Designing a minibinder against aminoglycoside N(6')-acetyltransferase type 1

The target is bacterial aminoglycoside N(6')-acetyltransferase type 1: MTTIRPIAPTDRAEWLRMRLALWPGEADAHKPDIDLFFAGENALLEQIWVAEEGDGENLVGFIELALRPYAEGCEASPVPFIEGWYVDEAHRQRGVGAQLVAAAEHWAREAGYQEMGSDTESFNALSITAHQALGFEVVEEITCFRKAL

The starting binder is: RRDDDRRRGDDRFEDAYERKILRIIRRWLRRLSRKLARNGDDDDDDEIRAFLEYLNKRVEVLERIYARR

A model of the two together, with the target as the first chain:
């Protein structure tokens, strides 16, 4: 059974693990964001939900929601924006991703927002498909070219 | 199957999160530049301020990452 709930300070290690799975690299790139969020001092993150299995020791996903002053294709300012959205590979296609987005949407609707933004890179077909399955529309793509000389 | 030096041959791309932040900053700088190319519209001052504040917050993320190096 998977439960969606707001993140808690005891989730720190699991949030770091999932962030590194979503954005591979050095743990030190993520730790300041996490520390600032639990201190109530992260100016870029509004709300974070986690997907927990069992009694909260095993997290299988998270979503980070921000309020951006602008998002492509959106009319509102500020506008809720998904900054990160992740589900552990073994739990994909079980509706966990949709449950995480539903929690963020519920919060945004209760706060009076009428739209939500998100982005992904144009080569990330899985992310594009997952967004579209949840009712997001592609509103902008940027094609960049390089030629070696 | 083969010796894959390409796995480690270009370490300048080592952090996906850092790359995400840089893309955000570049996109927002481009948008801000377009707003500033429009002359003399006083109604845009609050919007420009919000963009600058957001950019500064994103730069602070990078500064915190680099402070550990």
């Amino acid at each position: 059974m998977t439960t969606i709930r707001p993140i808690a300070p005891t989730d720190r290690a699991e949030w770091l693990r999932m962030r590194l799975a979503l954005w591979p690299g050095e743990a030190d790139a993520h730790k300041p964001d996490i520390d600032l969020f639990f201190a109530g001092e992260n100016a870029l993150l509004e709300q974070i939900w986690v997907a927990e299995e069992g009694d909260g020791e095993n997290l299988v996903g998270f979503i980070e929601l921000a309020l951006r002053p602008y998002a492509e294709g959106c009319e509102a300012s500020p506008v809720p924006f998904i900054e990160g959205w992740y589900v552990d590979e073994a739990h994909r296609q079980r509706g966990v991703g949709a449950q995480l987005v539903a929690a963020a949407e519920h919060w945004a609707r209760e706060a009076g927002y009428q739209e939500m933004g998100s982005d992904t890179e144009s080569f990330n077909a899985l992310s594009i498909t997952a967004h579209q399955a949840l009712g997001f529309e592609v509103v902008e793509e940027i094609t960049c070219f390089r030629k070696a000389l | 199957r083969r010796d894959d030096d390409r796995r480690r041959g270009d370490d300048r791309f080592e952090d996906a999160y850092e790359r995400k932040i840089l893309r955000i900053i570049r996109r927002w700088l481009r948008r801000l530049s377009r707003k500033l190319a429009r002359n003399g519209d006083d109604d845009d001052d609050d919007e420009i301020r919000a963009f600058l504040e957001y950019l500064n917050k994103r730069v602070e993320v990078l500064e915190r990452i680099y402070a550990r190096r």

All structures and binding effects here are computed predictions, not experimental measurements.

The first variant of the binder is D15N/K57P/V61K. D15 hydrogen-bonds to the backbone of target E26, K57 rests against target A43 and L44, and V61 grazes target D33 and L44. Predicted binding suffers badly, and no reliable pose emerges. Proline probably disrupts the third helix, though the other substitutions may contribute.

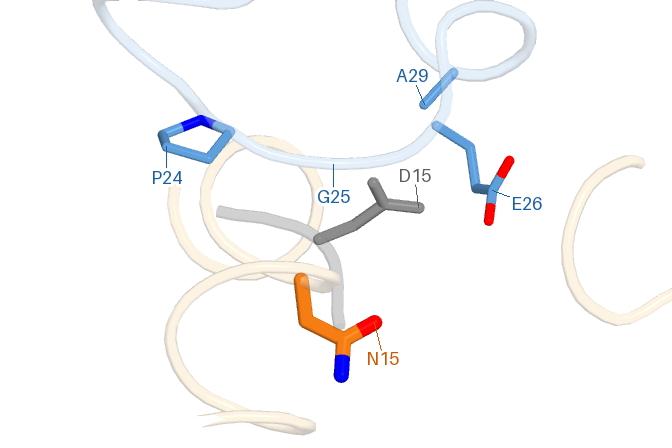
D15N near target P24, G25, E26 and A29, with the old side chain gray, the new one orange and target residues blue. Dashes in these pictures mark polar contacts in a single prediction; the description keeps to bonds found in a majority of the models.

Next comes A16N/R58L/V61E. A16 sits against target W23 and P24, R58 meets target L44 and forms a salt bridge with E83, and V61 lies near target D33. Modelled binding drops sharply, again without a dependable pose. Leucine cannot make the salt bridge, and glutamate may be repelled by D33.

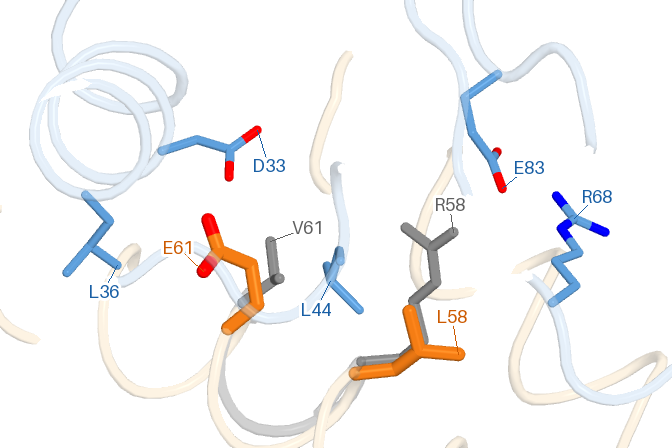
V61E and R58L with target D33, L36, L44, R68 and E83.

D10E/R68A/Q-for-R at position 69, written D10E/R68A/R69Q, alters one contact residue, binder R68, which forms a salt bridge with target D28. Of parent and variant, the better predicted binder is the variant, which becomes the new parent. A68 still touches D28, so that bridge appears dispensable, but the contacts do not explain the gain.

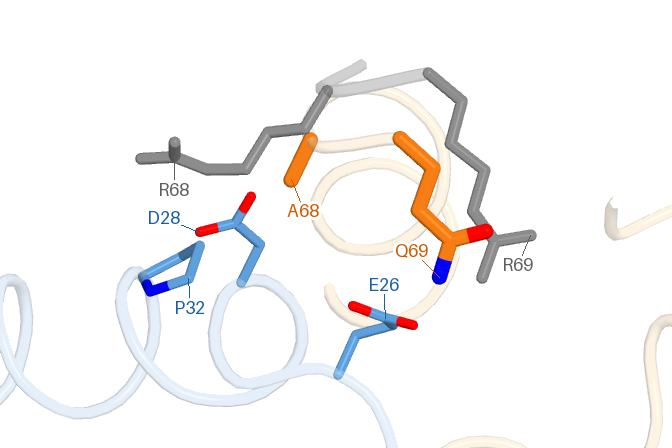
R68A and R69Q with target E26, D28 and P32.

In Y17Q/R27S/R58I, Y17 lies against target W23 and H30 and hydrogen-bonds to D33, while R27 and R58 pair with target E72 and E83. Predicted binding suffers greatly, with no credible pose. Losing an aromatic ring and both charge pairs together is the likely cause.

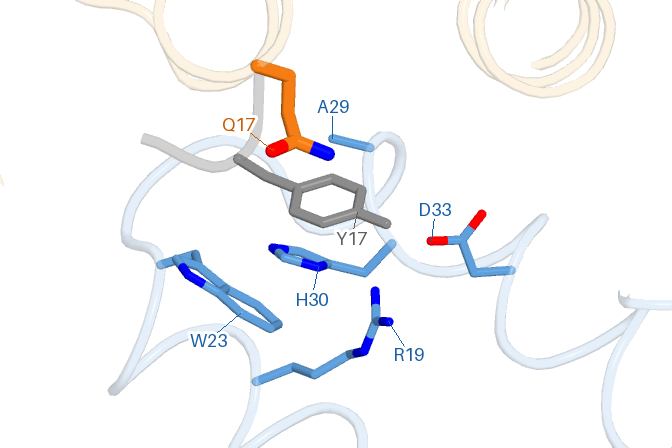
Y17Q laid onto the parent's pose, with target R19, W23, H30 and D33.

Y17K/W28F/F51L changes that same tyrosine, along with W28, which contacts target P69 and Y70, and F51, which contacts Y70. Modelled binding drops. K17 forms a salt bridge with target D33, but loses the ring's packing and sits near the positive target R19, a plausibly poor exchange. F28 keeps its neighbors, L51 only grazes them, and binder K20 loses its bridge to target E83.

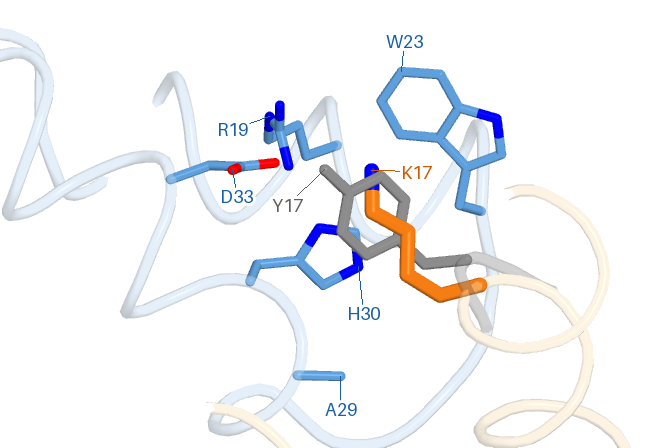
Y17K with target R19, W23, H30 and D33.

Y17V/R30E/R31E replaces Y17 and two second-helix arginines: R30 brushes target I142, and R31 leans on target Y70. The parent is by far the better predicted binder, and the variant finds no convincing pose. Valine probably cannot fill the tyrosine's space, and the glutamates may be unwelcome near the target's acidic residues.

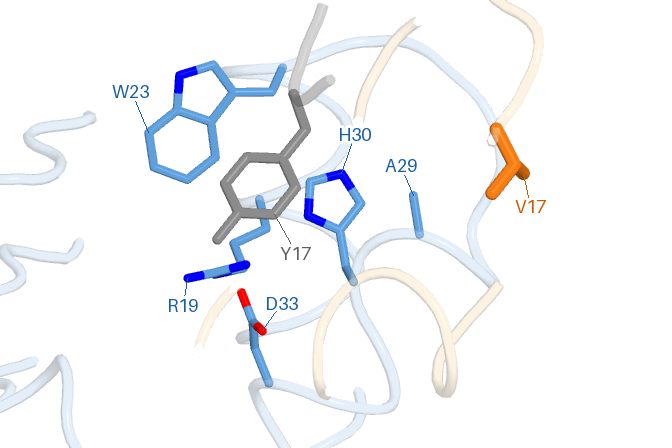
Y17V laid onto the parent's pose, with target R19, W23, H30 and D33.

In R19A/K20F/A68L, binder R19 has no lasting contact and A68 touches target D28. K20 lies against target W23 and binds both the side chain and backbone of E83. Predicted binding suffers severely, and the pose is unresolved. Phenylalanine can make neither polar interaction, so K20F is a reasonable suspect.

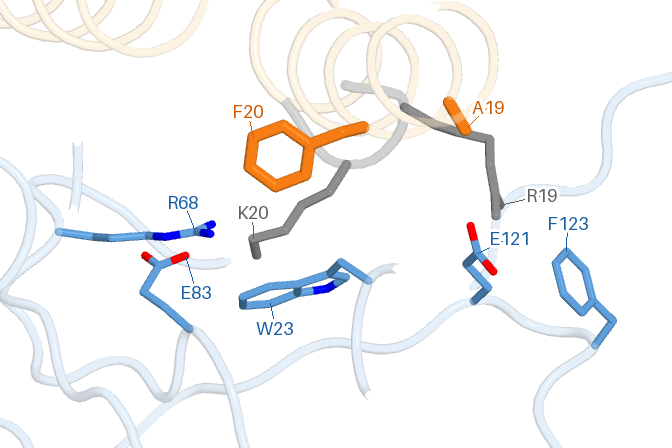
K20F and R19A laid onto the parent's pose, with target W23, R68 and E83.

Y17Q/I65S/A68D changes Y17 and the third-helix residues that touch target A29 and D28, respectively. Modelled binding falls steeply, leaving no reliable pose. Besides removing the ring, this variant shortens a hydrophobic side chain and puts an acid beside D28, and any of these could be costly.

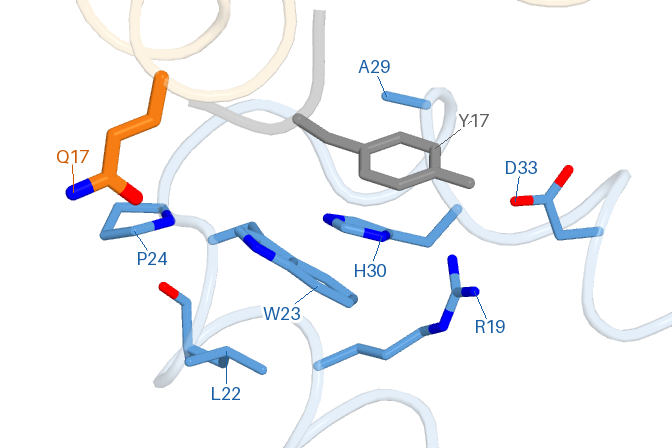
Y17Q laid onto the parent's pose, with target W23, A29, H30 and D33.

N39G/F51L/Q69R changes two loop residues with no lasting contact, plus F51, which rests on target Y70. Neither parent nor variant is clearly the better predicted binder, so the parent stays. L51 only brushes Y70, suggesting that the ring at 51 contributes little.

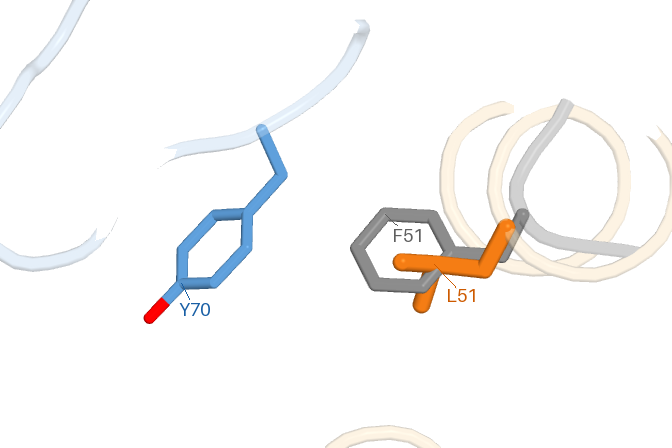
F51L with target Y70.

R8Y/W28F/F51L combines a first-helix position lacking steady contact with W28 and F51, both on the target's P69–Y70 loop. Predicted binding improves greatly, and this becomes the parent. F28 keeps P69 and Y70 and adds target R68, which binder I24 now also contacts. L51 grazes Y70, and Y8 makes no steady contact. The smaller ring may let the second helix settle closer, though no substitution is isolated. W28F/F51L earlier lost ground alongside Y17K, which casts further suspicion on that lysine.

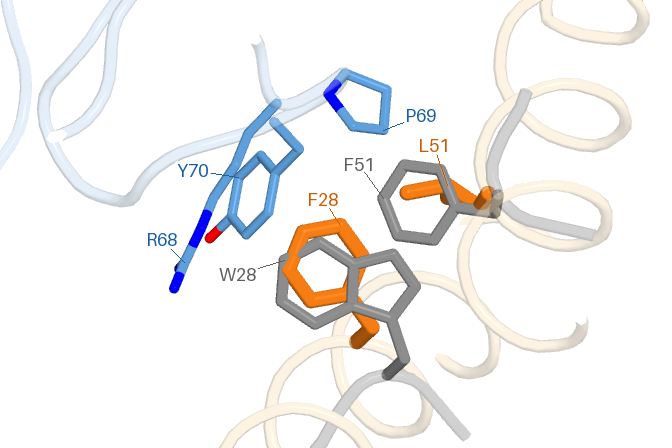
W28F and F51L with target R68, P69 and Y70.

In I24T/E47L/Y54D, I24 touches target R68 and E47 has no regular partner. Y54 lies against target L44, R68 and P69 and hydrogen-bonds to R68. Modelled binding drops sharply. T24 gains a hydrogen bond to target R68 and L47 grazes target P69 and S77, but D54 retains only P69. The lost tyrosine packing probably outweighs these additions.

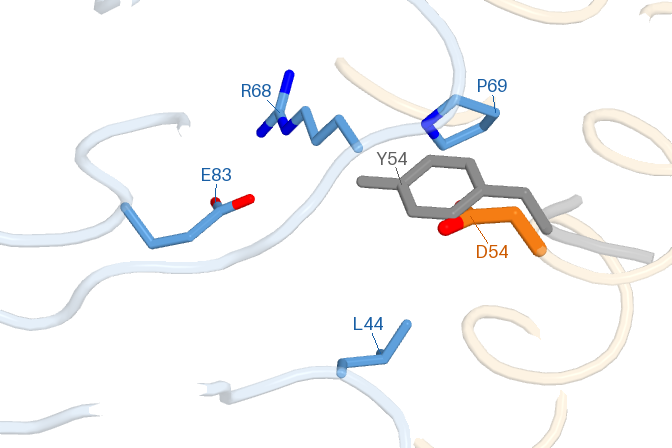
Y54D with target L44, R68, P69 and E83.

D11E/Y17F/Y54D changes D11, which has no steady contact, and both tyrosines, whose hydrogen bonds go to target D33 and R68. The parent is much the better predicted binder, and the variant has no dependable pose. Weakening both aromatic sites together may be the reason.

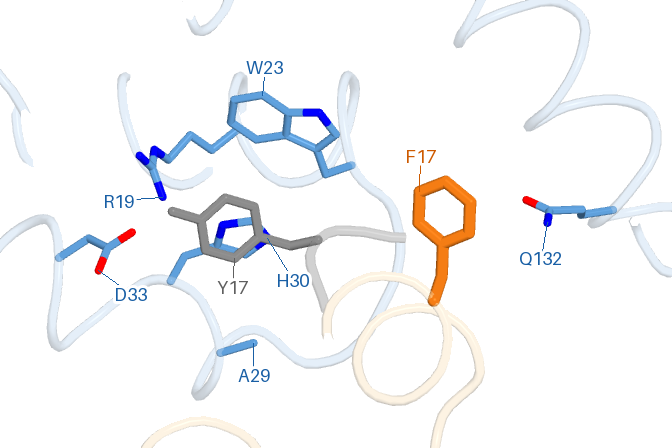
Y17F laid onto the parent's pose, with target R19, W23, H30 and D33.

Y17F/E47L/Y54D repeats those tyrosine substitutions, now with a change at the non-contacting E47. Predicted binding suffers, though less severely. F17 keeps the packing and adds target R19, but cannot hydrogen-bond to D33. D54 again holds only target P69, and binder R58 loses its bridge to target E83. These losses plausibly explain the decline, but not why this variant keeps a pose when the previous one does not.

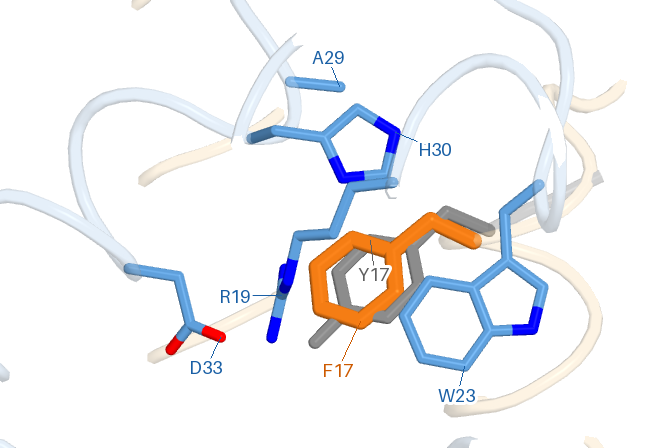
Y17F with target R19, W23, H30 and D33.

In A16F/A68Y/Q69Y, A16 nestles against target W23 and P24, with a backbone hydrogen bond to P24. A68 touches target D28, and Q69 brushes target E26 and A29. Modelled binding falls steeply, with no credible pose. Large rings may not fit where the alanines approach the target.

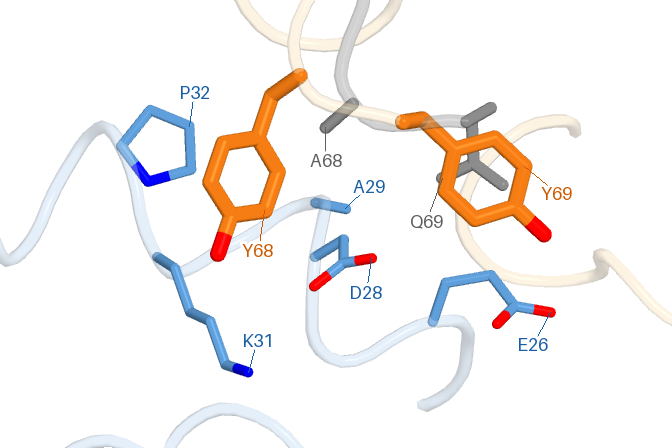
A68Y and Q69Y laid onto the parent's pose, with target E26, D28, A29 and P32.

In D15E/R27Y/A50L, D15 skims target P24 to E26, R27 forms salt bridges with target E72 and D119, and A50 grazes target P69. The parent is the better predicted binder. Y27 contacts target Y70 and I142 and hydrogen-bonds to E72, but the pose shifts, E15 ends up near the like-charged target E121, and A16 loses its hold on W23 and P24. The new contacts apparently do not repay these losses.

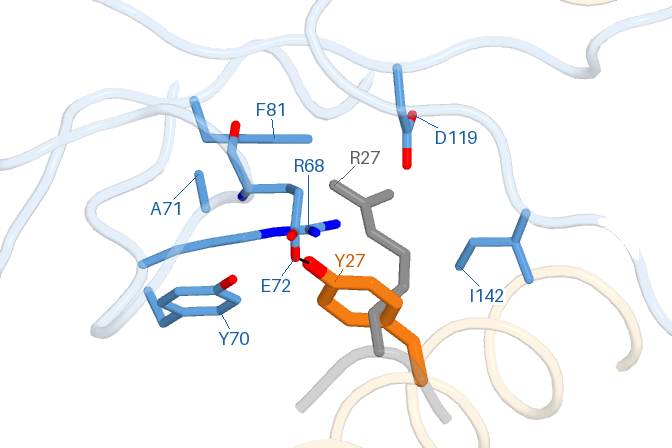
R27Y with target Y70, E72, D119 and I142.

E14K/A16F/A68N changes the non-contacting E14, A16 beside target W23 and P24, and A68 beside target D28. Predicted binding suffers heavily, and no convincing pose appears. Every variant enlarging A16 loses its pose, suggesting limited room there, although each carries other substitutions.

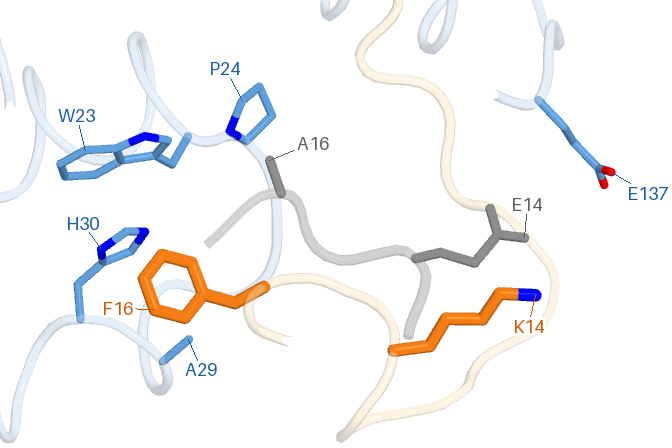
A16F and E14K laid onto the parent's pose, with target W23, P24, A29 and H30.

R27L/F28I/R31A alters the second helix, where R27 pairs with target E72 and D119, F28 covers target R68 to Y70, and R31 leans on Y70. Modelled binding drops. L27 only grazes target Y70 and I142, I28 has no steady contact, and A31 still touches Y70. Binder R34 picks up a bridge to E72, apparently too little to replace the lost charge and ring.

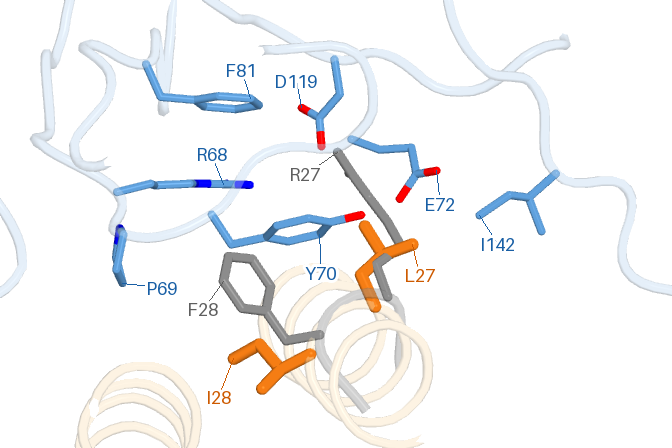
R27L and F28I with target R68, P69, Y70, E72 and D119.

The best design carries D10E/R68A/R69Q and R8Y/W28F/F51L, and is predicted to bind far better than the start, with a confidently modelled interface: RRDDDRRYGEDRFEDAYERKILRIIRRFLRRLSRKLARNGDDDDDDEIRALLEYLNKRVEVLERIYAAQ

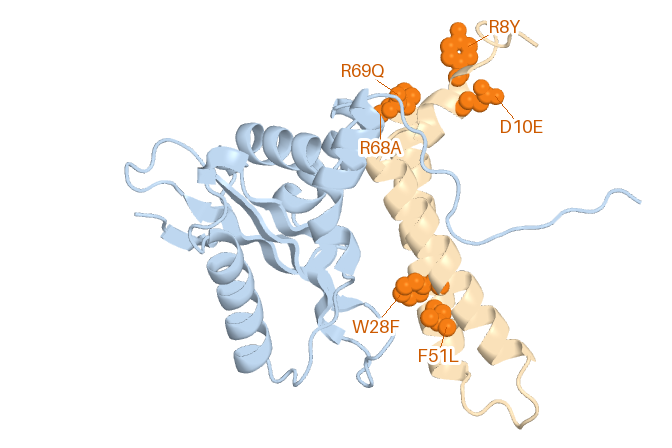
The final complex, with the target pale blue, the binder pale orange and side chains that differ from the start as orange spheres.

The predictions favor a binder whose second and third helices carry the interface through aromatic packing and positive charge. They favor tyrosine at 17 against target W23, H30 and D33, and at 54 against target L44, R68 and P69, each supplying a ring and a hydrogen bond. Binder F28 and I24 suit the target surface around R68. Positive side chains at 20 and 58 answer target E83, and arginine at 27 answers target E72 and D119. Alanine suits binder positions 16 and 68, while 51 tolerates leucine.

The predictions discourage bulk at 16, proline within the third helix, new acids near acidic target residues, and replacing the tyrosines or the basic residues at 20, 27 and 58. Because substitutions always come in groups, these preferences remain inferences.